# Learning a Binder Interface Mutation by Mutation: A Minibinder Against a DUF2247 Domain Protein

The target is a DUF2247 domain-containing protein from Capnocytophaga, and the binder is a helical minibinder of 67 residues. Nobody has made or tested any binder described here: the structures and the effects on binding are all computed predictions.

Target sequence: MVLFDKGFILNDWRVVYVGLKKHWFTPEEVLSYCEYGYILCSEEMFTEMYMLSEFSDENLLNLTRKIYPDPIWKKIDDNLYERQIEVSKNYYLFWAVEKLLEIVALGKDKTSKLYEVDMIHSEFDWPIEWHNFIYYMPPKKGEKMGIDVLYDDLIEYIDNSTKQLIESKTIELKKV

Starting binder sequence: SEEDQKKAQMYYDALVRLIRRELKKYGHLSPNARRHFQVVFERIKERYPDFEKVPKDMTFEELLEQV

Predicted starting complex, target first:
Amino acid sequence: MVLFDKGFILNDWRVVYVGLKKHWFTPEEVLSYCEYGYILCSEEMFTEMYMLSEFSDENLLNLTRKIYPDPIWKKIDDNLYERQIEVSKNYYLFWAVEKLLEIVALGKDKTSKLYEVDMIHSEFDWPIEWHNFIYYMPPKKGEKMGIDVLYDDLIEYIDNSTKQLIESKTIELKKV
Amino acid sequence: SEEDQKKAQMYYDALVRLIRRELKKYGHLSPNARRHFQVVFERIKERYPDFEKVPKDMTFEELLEQV
């Protein structure tokens, strides 16, 4: 996880829930990240995770709904089932930022990285917010063109989105 | 100009390829996919008004029929 390697901690179980539903996290990874302090985990959640008879995606999702009762879980379930993802929601935005950072970290040229962005655009249900760094979107008349401009816009989107995640306390810098 | 036709063709070909990929994978366009591809299509028309394959009055529905 690039965000964890940068020293961020995750403080939003809606992000964990989405990660389990999309198979971007395994239950074993969630437990490990909680143990190492990358995911903030309550004493109650630790106790219940260690007491699970079977450590599966479904049992951890059920546990999350039990510990944090909220109508949001049904909303997330319904939205993912119908492929209705709003990337501006922090519990999707975390994953968008993480996957874009993984692309930026590749040992490839800028053109190849922008192509990789297209491969994940469908996974987030084609967010309009990405139009400034999508290579197949013509620039408006008089706007800048070229791979360097698109790449700079990608980096700006990542930076602004990371700031939003910090300001909302979805992620925090890990300290002492 | 010939350069503008070539650039418009590049964007058009990319749009059509992505629509075909989405239709092949899911059998339809989700509301968000449709909205996104329609925005791209309208931007091609706005940026390249003389593009021969996409007349100014061509609709997104007419594009989908050709795909």
């Amino acid at each position: 996880m690039v965000l964890f390697d940068k020293g961020f901690i995750l403080n939003d179980w809606r992000v964990v829930y989405v990660g389990l539903k999309k198979h971007w996290f395994t239950p074993e990874e969630v437990l490990s990240y909680c143990e190492y302090g990358y995911i903030l985990c309550s004493e109650e959640m630790f106790t219940e995770m260690y007491m699970l008879s079977e450590f599966s995606d479904e049992n951890l999702l059920n546990l999350t709904r039990k510990i944090y009762p909220d109508p949001i879980w049904k909303k997330i379930d319904d939205n993912l089932y119908e492929r209705q993802i709003e990337v501006s929601k922090n519990y999707y935005l975390f994953w968008a930022v993480e996957k874009l950072l993984e692309i930026v970290a590749l040992g490839k040229d800028k053109t190849s990285k922008l192509y990789e962005v297209d491969m994940i655009h469908s996974e987030f249900d084609w967010p309009i917010e990405w139009h400034n760094f999508i290579y197949y979107m013509p620039p408006k008349k008089g706007e800048k063109m070229g791979i360097d401009v698109l790449y700079d816009d990608l980096i700006e989107y990542i930076d602004n989105s990371t700031k939003q995640l910090i300001e909302s306390k979805t992620i925090e810098l890990k300290k002492v | 100009s010939e350069e503008d036709q070539k650039k418009a063709q590049m964007y058009y070909d990319a749009l059509v390829r992505l629509i075909r990929r989405e239709l092949k994978k899911y059998g339809h366009l989700s509301p968000n996919a449709r909205r996104h591809f329609q925005v791209v299509f309208e931007r091609i028309k706005e940026r390249y008004p003389d593009f021969e394959k996409v007349p100014k009055d061509m609709t997104f529905e007419e594009l989908l029929e050709q795909v």

In the modelled complex, the binder lays two helices against the target. On helix 1, Tyr11 and Leu18 rest against the target's Tyr136, and Tyr11 also reaches the target's Met137 and Pro138. Further along, the binder's Arg21 and Glu22 form salt bridges with the target's Asp118 and Arg83. The loop after helix 1 brings in Ser30, which hydrogen-bonds to the target's Asp125.

Helix 2 covers more varied ground. The binder's Ala33, His36 and Phe37 gather around the target's Trp126, Val39 meets Ile128, and Arg43 lies across Met137, Pro138 and Lys140. The site is therefore a mostly greasy, aromatic surface with charges around it. Each mutant below is compared with the parent, meaning the best design so far.

## 1. Leucine 18 to arginine, glutamate 22 to phenylalanine, valine 39 to isoleucine

If these three mutations are introduced into the binder, binding to the target is predicted to weaken greatly, so the parent stays as it is. In the parent, Leu18 rests on the target's Tyr136, Glu22 pairs with Arg83 and hydrogen-bonds to Trp126, and Val39 touches Ile128. In the mutant, Arg18 gains a salt bridge with Asp118 and a hydrogen bond to Tyr135. Phe22 keeps only its contact with Trp126, and Ile39 shifts to His131 and Met137. One likely factor is that phenylalanine cannot replace glutamate's charge beside Arg83, but the three mutations are not separated here.

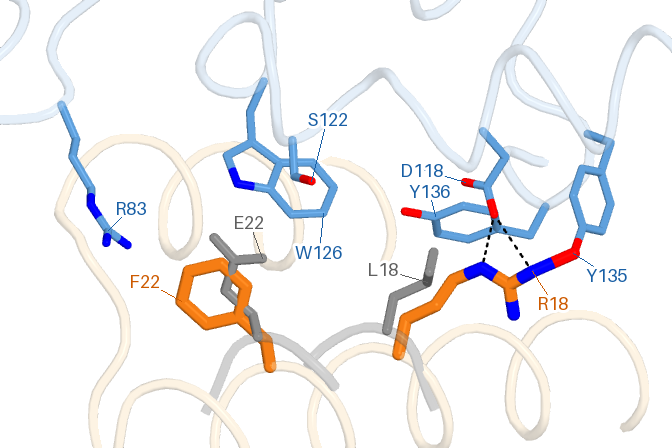
Close-up of leucine 18 to arginine and glutamate 22 to phenylalanine (old side chains gray, new ones orange), near the target's Arg83, Asp118, Trp126, Tyr135 and Tyr136 (blue). In every panel, a dashed line is a polar contact in that particular model; the discussion ignores those that don't recur across predictions.

## 2. Alanine 14 to tryptophan, arginine 35 to aspartate

The model suggests that this pair leaves affinity for the target higher than before, and the mutant becomes the new parent with both mutations. Ala14, on helix 1, only grazes the target's Tyr136, whereas Trp14 lies against both Tyr135 and Tyr136. On helix 2, Arg35 touches Ile128, and Asp35 has no lasting contact. The larger aromatic surface at position 14 is the plausible source of the gain, since position 35 gives up a contact, though the pair was only tried together.

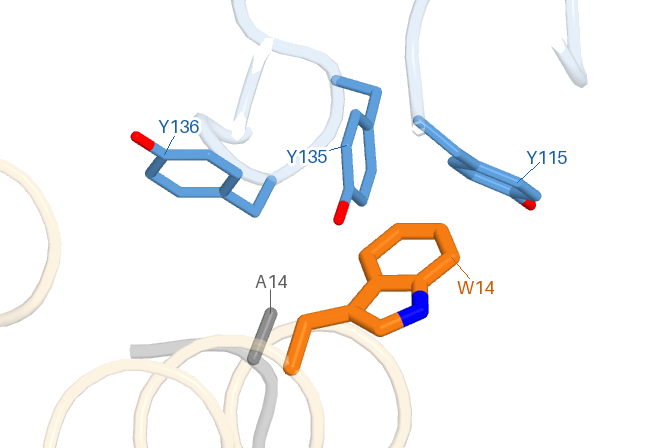
Close-up of alanine 14 to tryptophan, with the target's Tyr115, Tyr135 and Tyr136.

## 3. Phenylalanine 37 to valine

When phenylalanine 37 becomes valine, the complex with the target is predicted to be weaker, and the parent is kept. Phe37 sits on helix 2 with its ring against the target's Trp126. Val37 has no steady contact with the target at all. This is a single mutation, so the result belongs to position 37: valine is probably too small to reach Trp126, and it offers no aromatic ring.

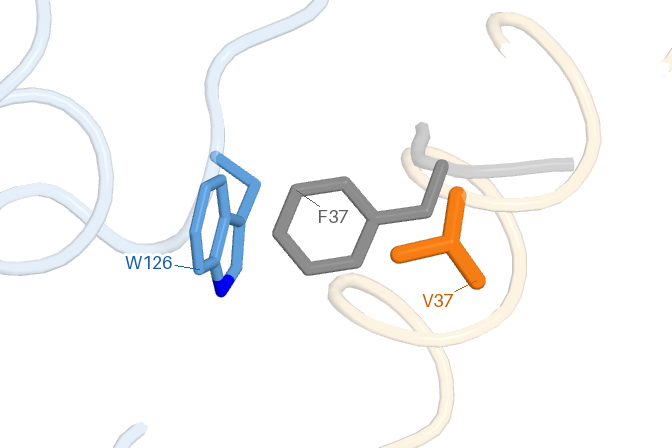
Close-up of phenylalanine 37 to valine, with the target's Trp126.

## 4. Tyrosine 11 to phenylalanine, tyrosine 26 to glutamate

Should these two mutations be adopted, the target is expected to be held far more weakly; the parent does not change. Phe11 keeps the contacts with the target's Tyr136 and Pro138 but exchanges Met137 for Met145. At the end of helix 1, Glu26 still lies against Arg83 and now forms a salt bridge with it, while the neighboring Glu22 loses its own. The new charge pair may simply replace an old one, which would explain the lack of a gain but not the size of the drop. Nor can the drop be assigned to either mutation.

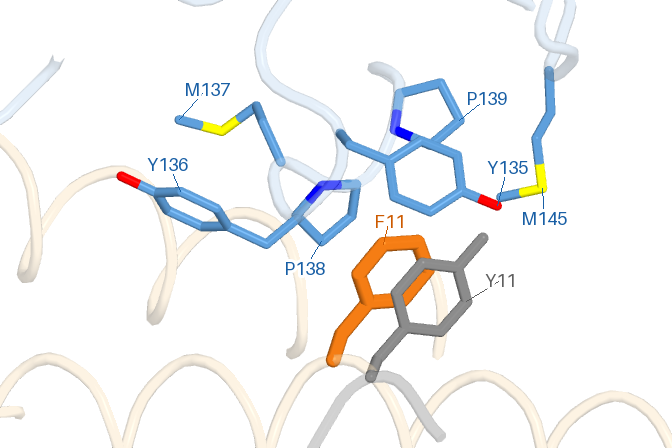
Close-up of tyrosine 11 to phenylalanine, with the target's Tyr136, Met137, Pro138 and Met145.

## 5. Leucine 18 to arginine, isoleucine 44 to tyrosine

Together, these two mutations are predicted to weaken binding, and the parent remains. Leu18 lies against the target's Asp118 and Tyr136. Arg18 forms a salt bridge with Asp118, hydrogen-bonds to Tyr135 and stays on Tyr136. Tyr44, on helix 2, touches Pro138 just as Ile44 does. Elsewhere, Arg21 loses its hydrogen bond to the backbone of Asp118, and Glu22 loses its salt bridge with Arg83. The new arginine may compete with Arg21 around Asp118, so that one polar contact is bought with others.

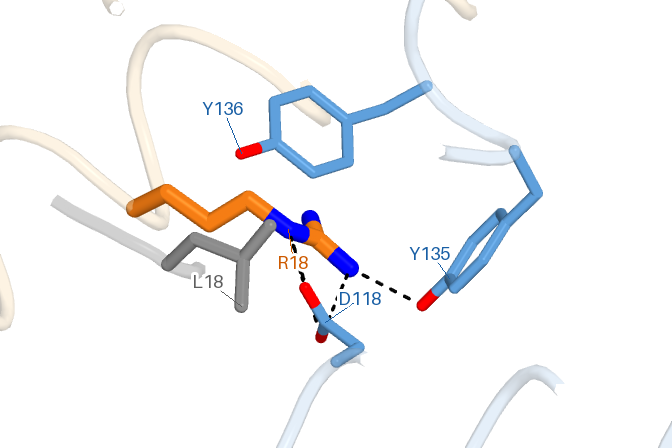
Close-up of leucine 18 to arginine, with the target's Asp118, Tyr135 and Tyr136.

## 6. Arginine 43 to tyrosine

If arginine 43 to tyrosine is applied to the binder, binding is predicted to go down sharply, and the parent stands. Arg43, on helix 2, lies along the target's Met137, Pro138 and Lys140, and its side chain hydrogen-bonds to the backbone of Pro138. Tyr43 touches the same three residues without that hydrogen bond. Its loss is the likeliest reason for the drop, and the parent's arginine appears to be worth having even with the like charge of Lys140 close by.

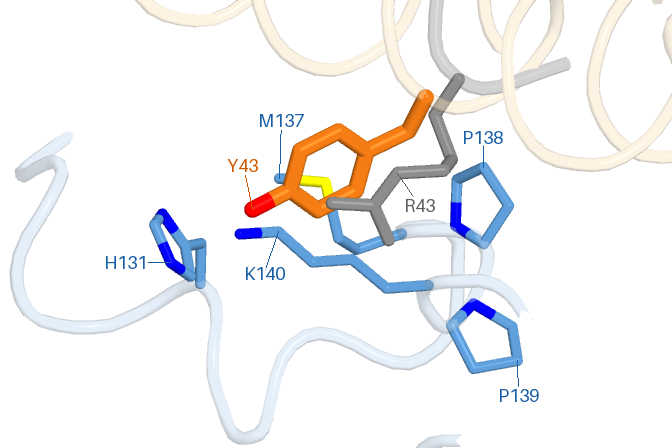
Close-up of arginine 43 to tyrosine, with the target's Met137, Pro138 and Lys140.

## 7. Histidine 36 to phenylalanine

If histidine 36 to phenylalanine is introduced, binding to the target is predicted to improve, and this mutant becomes the new parent. His36 is in the middle of helix 2, touching the target's Trp126 and Tyr136 and hydrogen-bonding to the latter. Phe36 gives up the hydrogen bond but spreads over His121, Trp126, Ile128, Tyr136 and Met137. The mutation stands alone, so the gain is its own. A greasy ring probably suits this largely nonpolar pocket better than a polar one.

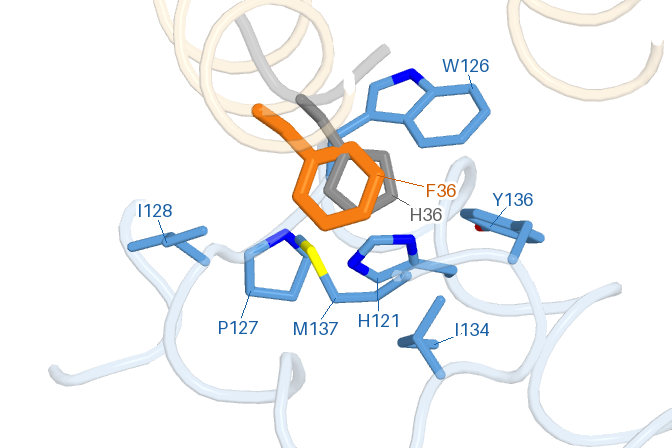
Close-up of histidine 36 to phenylalanine, with the target's His121, Trp126, Ile128, Tyr136 and Met137.

## 8. Leucine 18 to serine, tyrosine 26 to histidine, aspartate 35 to arginine

The model suggests that this trio leaves affinity higher than it was, and all three mutations are carried forward. Leu18 touches the target's Trp126 and Tyr136, while the small Ser18 hardly meets Trp126. His26 keeps Tyr26's contact with Arg83 and adds a hydrogen bond to it. Arg35, back to the starting residue, lies against Ile128 again, where Asp35 had no steady contact. The gains at positions 26 and 35 may outweigh the loss at 18, but the trio does not show how much each contributes.

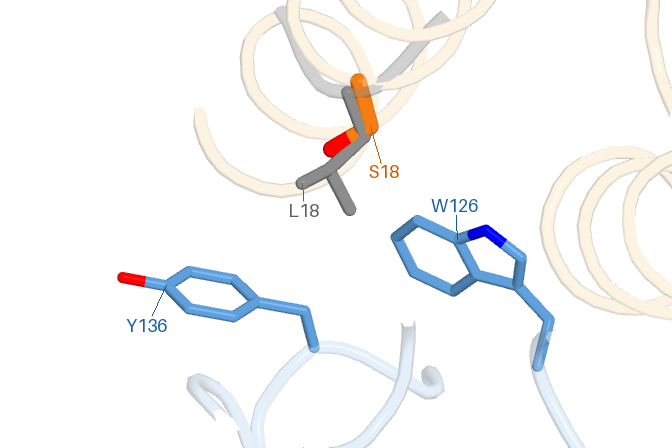
Close-up of leucine 18 to serine, with the target's Trp126 and Tyr136.

## 9. Lysine 56 to proline, leucine 63 to phenylalanine

When these two mutations are introduced, the complex with the target is predicted to be no different, and the parent is retained. Position 56 is in a loop and position 63 in helix 3, and neither has a steady contact with the target before or after. That distance probably accounts for the flat result.

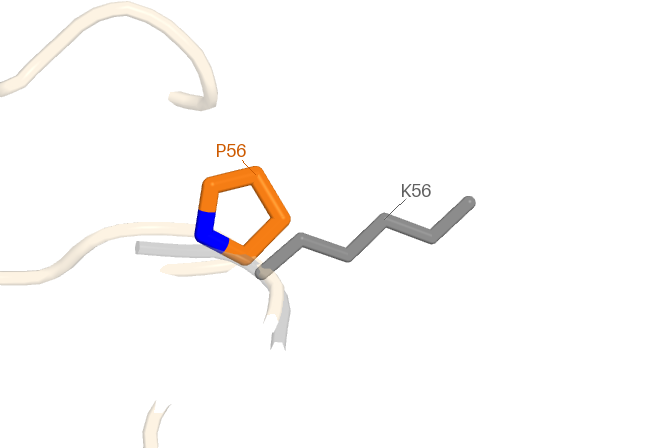
Close-up of lysine 56 to proline, with no target residue close enough to be drawn.

## 10. Methionine 10 to tyrosine, tryptophan 14 to glycine, glutamine 38 to glutamate

Should these three be adopted, the target is predicted to be held about equally tightly, so the parent stays. Tyr10 lies on the target's Tyr135 as Met10 does. Gly14 all but loses Trp14's contacts with Trp126 and Tyr136, and position 38 makes no steady contact either way. Nearby, Ser18 gains a hydrogen bond to Tyr136 and Arg17 one to Tyr135, which may offset the missing tryptophan.

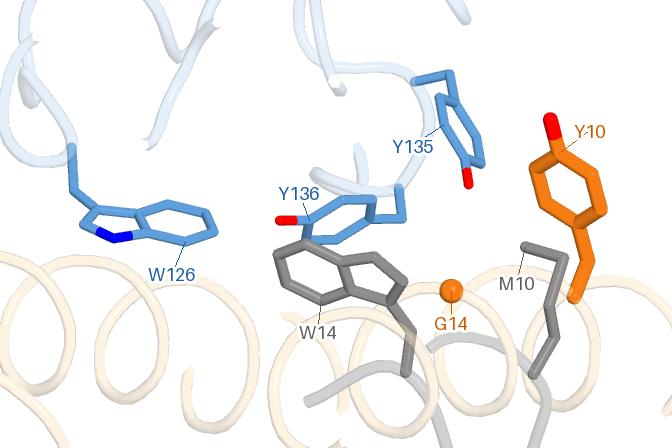
Close-up of methionine 10 to tyrosine and tryptophan 14 to glycine, with the target's Trp126, Tyr135 and Tyr136.

## 11. Leucine 15 to methionine, valine 39 to alanine

This pair is predicted to have almost no effect on binding, and the parent is unchanged. Position 15 does not steadily touch the target with either residue. On helix 2, Val39 rests on the target's Ile128 and Met137, and the smaller Ala39 only brushes them. The valine's contact may contribute little to begin with.

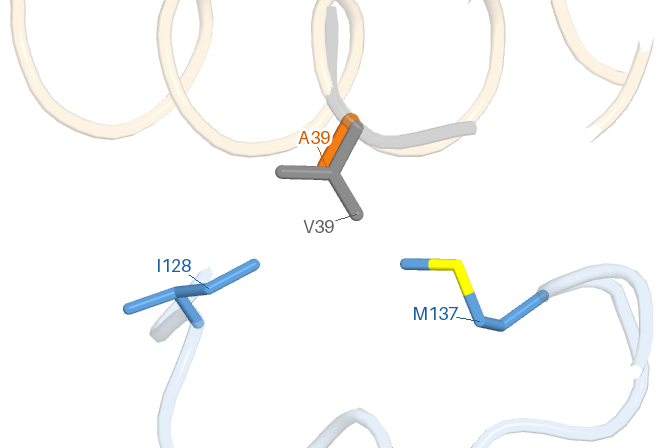
Close-up of valine 39 to alanine, in the mutant that also carries leucine 15 to methionine, with the target's Ile128 and Met137.

## 12. Tryptophan 14 to glycine, valine 39 to alanine

If both mutations are applied to the binder, binding is predicted to stay roughly flat, and the parent is kept. Gly14 and Ala39 each retain only traces of the contacts made by Trp14 and Val39. In return, Ser18 now touches the target's Tyr136 and hydrogen-bonds to it, and Tyr11 reaches Met137. These new contacts may compensate for the trimmed side chains.

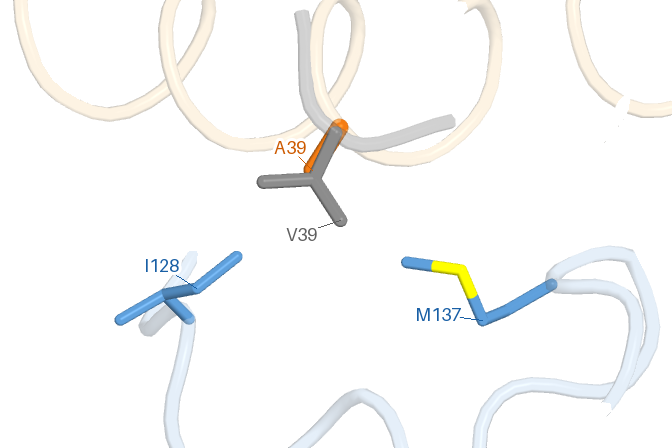
Close-up of valine 39 to alanine, in the mutant that also carries tryptophan 14 to glycine, with the target's Ile128 and Met137.

## 13. Phenylalanine 36 to histidine

If phenylalanine 36 is turned back into histidine, binding to the target is predicted to weaken, and the parent keeps its phenylalanine. Phe36 touches the target's His121, Trp126, Ile128, Ile134 and Met137. His36 holds on to His121 and Trp126 and hydrogen-bonds to His131, but leaves the other three. As in mutant 7, greasy contact seems to count for more here than a hydrogen bond.

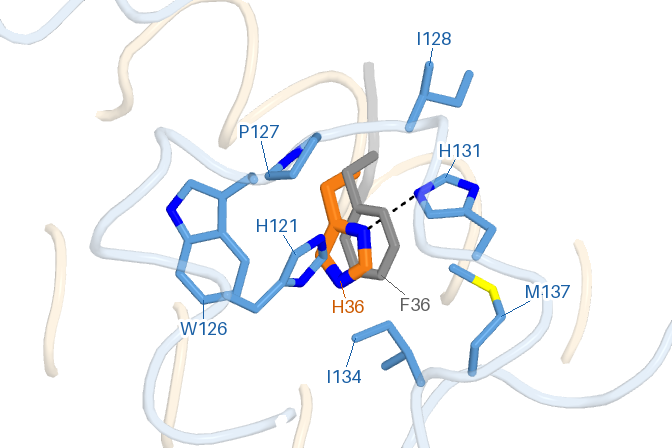
Close-up of phenylalanine 36 to histidine, with the target's His121, Trp126, Ile128, His131, Ile134 and Met137.

## 14. Tryptophan 14 to glycine, arginine 17 to lysine, valine 39 to alanine

The model suggests that this trio leaves affinity about where it was, and the parent remains. Positions 14 and 39 lose most of their contact, as in mutant 12, and Ser18 again hydrogen-bonds to the target's Tyr136. Arg17 has no steady contact in this parent, and neither does Lys17, which also keeps the positive charge. Little change from position 17 is therefore unsurprising.

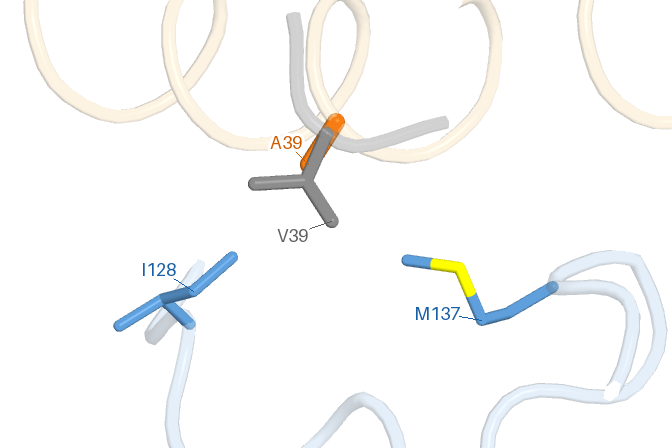
Close-up of valine 39 to alanine, in the mutant that also carries tryptophan 14 to glycine and arginine 17 to lysine, with the target's Ile128 and Met137.

## 15. Valine 39 to alanine

When valine 39 alone becomes alanine, the complex is predicted to be no different, to within a small margin, and the parent stays. The contacts with the target's Ile128 and Met137 thin out, and nothing else at the interface shifts. With no other mutation present, this suggests that valine's extra bulk adds little here.

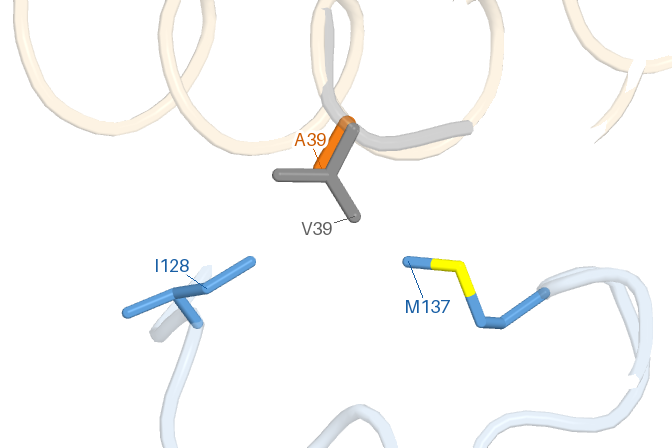
Close-up of valine 39 to alanine as a single mutation, with the target's Ile128 and Met137.

## 16. Histidine 28 to tryptophan, arginine 43 to glutamate

Should this pair be adopted, the target is predicted to be held more weakly, and the parent is not replaced. In the loop, Trp28 gains a hydrogen bond from its backbone to the target's Arg83. On helix 2, Glu43 only skims Met137, Pro138 and Lys140, and the hydrogen bond to the backbone of Pro138 is gone. An opposite charge near Lys140 evidently does not make up for this. Lost contact at position 43 is the likelier cause, though the two mutations are not separated.

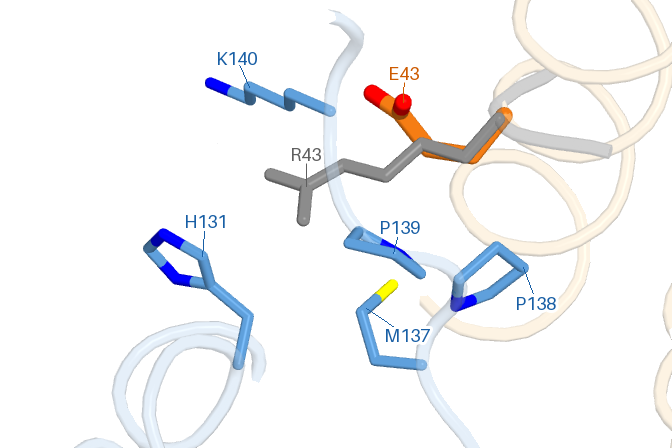
Close-up of arginine 43 to glutamate, with the target's Met137, Pro138 and Lys140.

## The final design

The last parent, from mutant 8, is the best design overall, and its predicted binding is far better than that of the start. It differs from the start by alanine 14 to tryptophan, leucine 18 to serine, tyrosine 26 to histidine and histidine 36 to phenylalanine.

Final binder sequence: SEEDQKKAQMYYDWLVRSIRRELKKHGHLSPNARRFFQVVFERIKERYPDFEKVPKDMTFEELLEQV

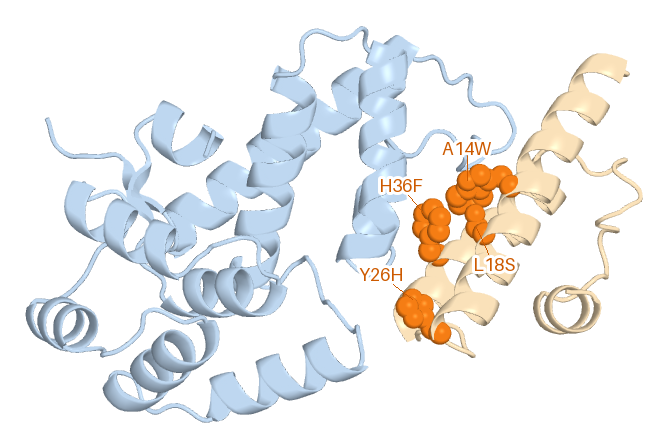
The whole final complex, with the target in pale blue, the binder in pale orange, and the side chains that differ from the start as orange spheres.

## What this target wants from a binder

The predictions favor a binder whose second helix carries the core of the interface. Position 36 needs a greasy aromatic side chain over the target's Trp126, Ile128 and Met137; phenylalanine beats histidine in both directions. Position 37 also calls for an aromatic, since valine loses Trp126. Position 43 favors arginine, which spans Met137 to Lys140 and hydrogen-bonds to the backbone of Pro138. Tyrosine is predicted to be much worse there, and glutamate looks poor too, though it was tried only alongside another mutation.

Other positions are less settled. Histidine at 26 suits the target's Arg83 and arginine at 35 suits Ile128, but both arrived within a trio. Tryptophan at 14 came in with a gain, yet glycine later replaces it at little predicted cost, always in company. At 39, alanine serves about as well as valine.

Some choices are best avoided. Arginine at 18 appears only in weaker mutants, despite its salt bridge with Asp118, while serine sits in the best design. Removing the charge of Glu22 or the hydroxyl of Tyr11 also coincides with large predicted losses, though never in isolation. The broader lesson is that a new polar contact does not guarantee a predicted gain: on this surface, it has to be weighed against the contacts it displaces.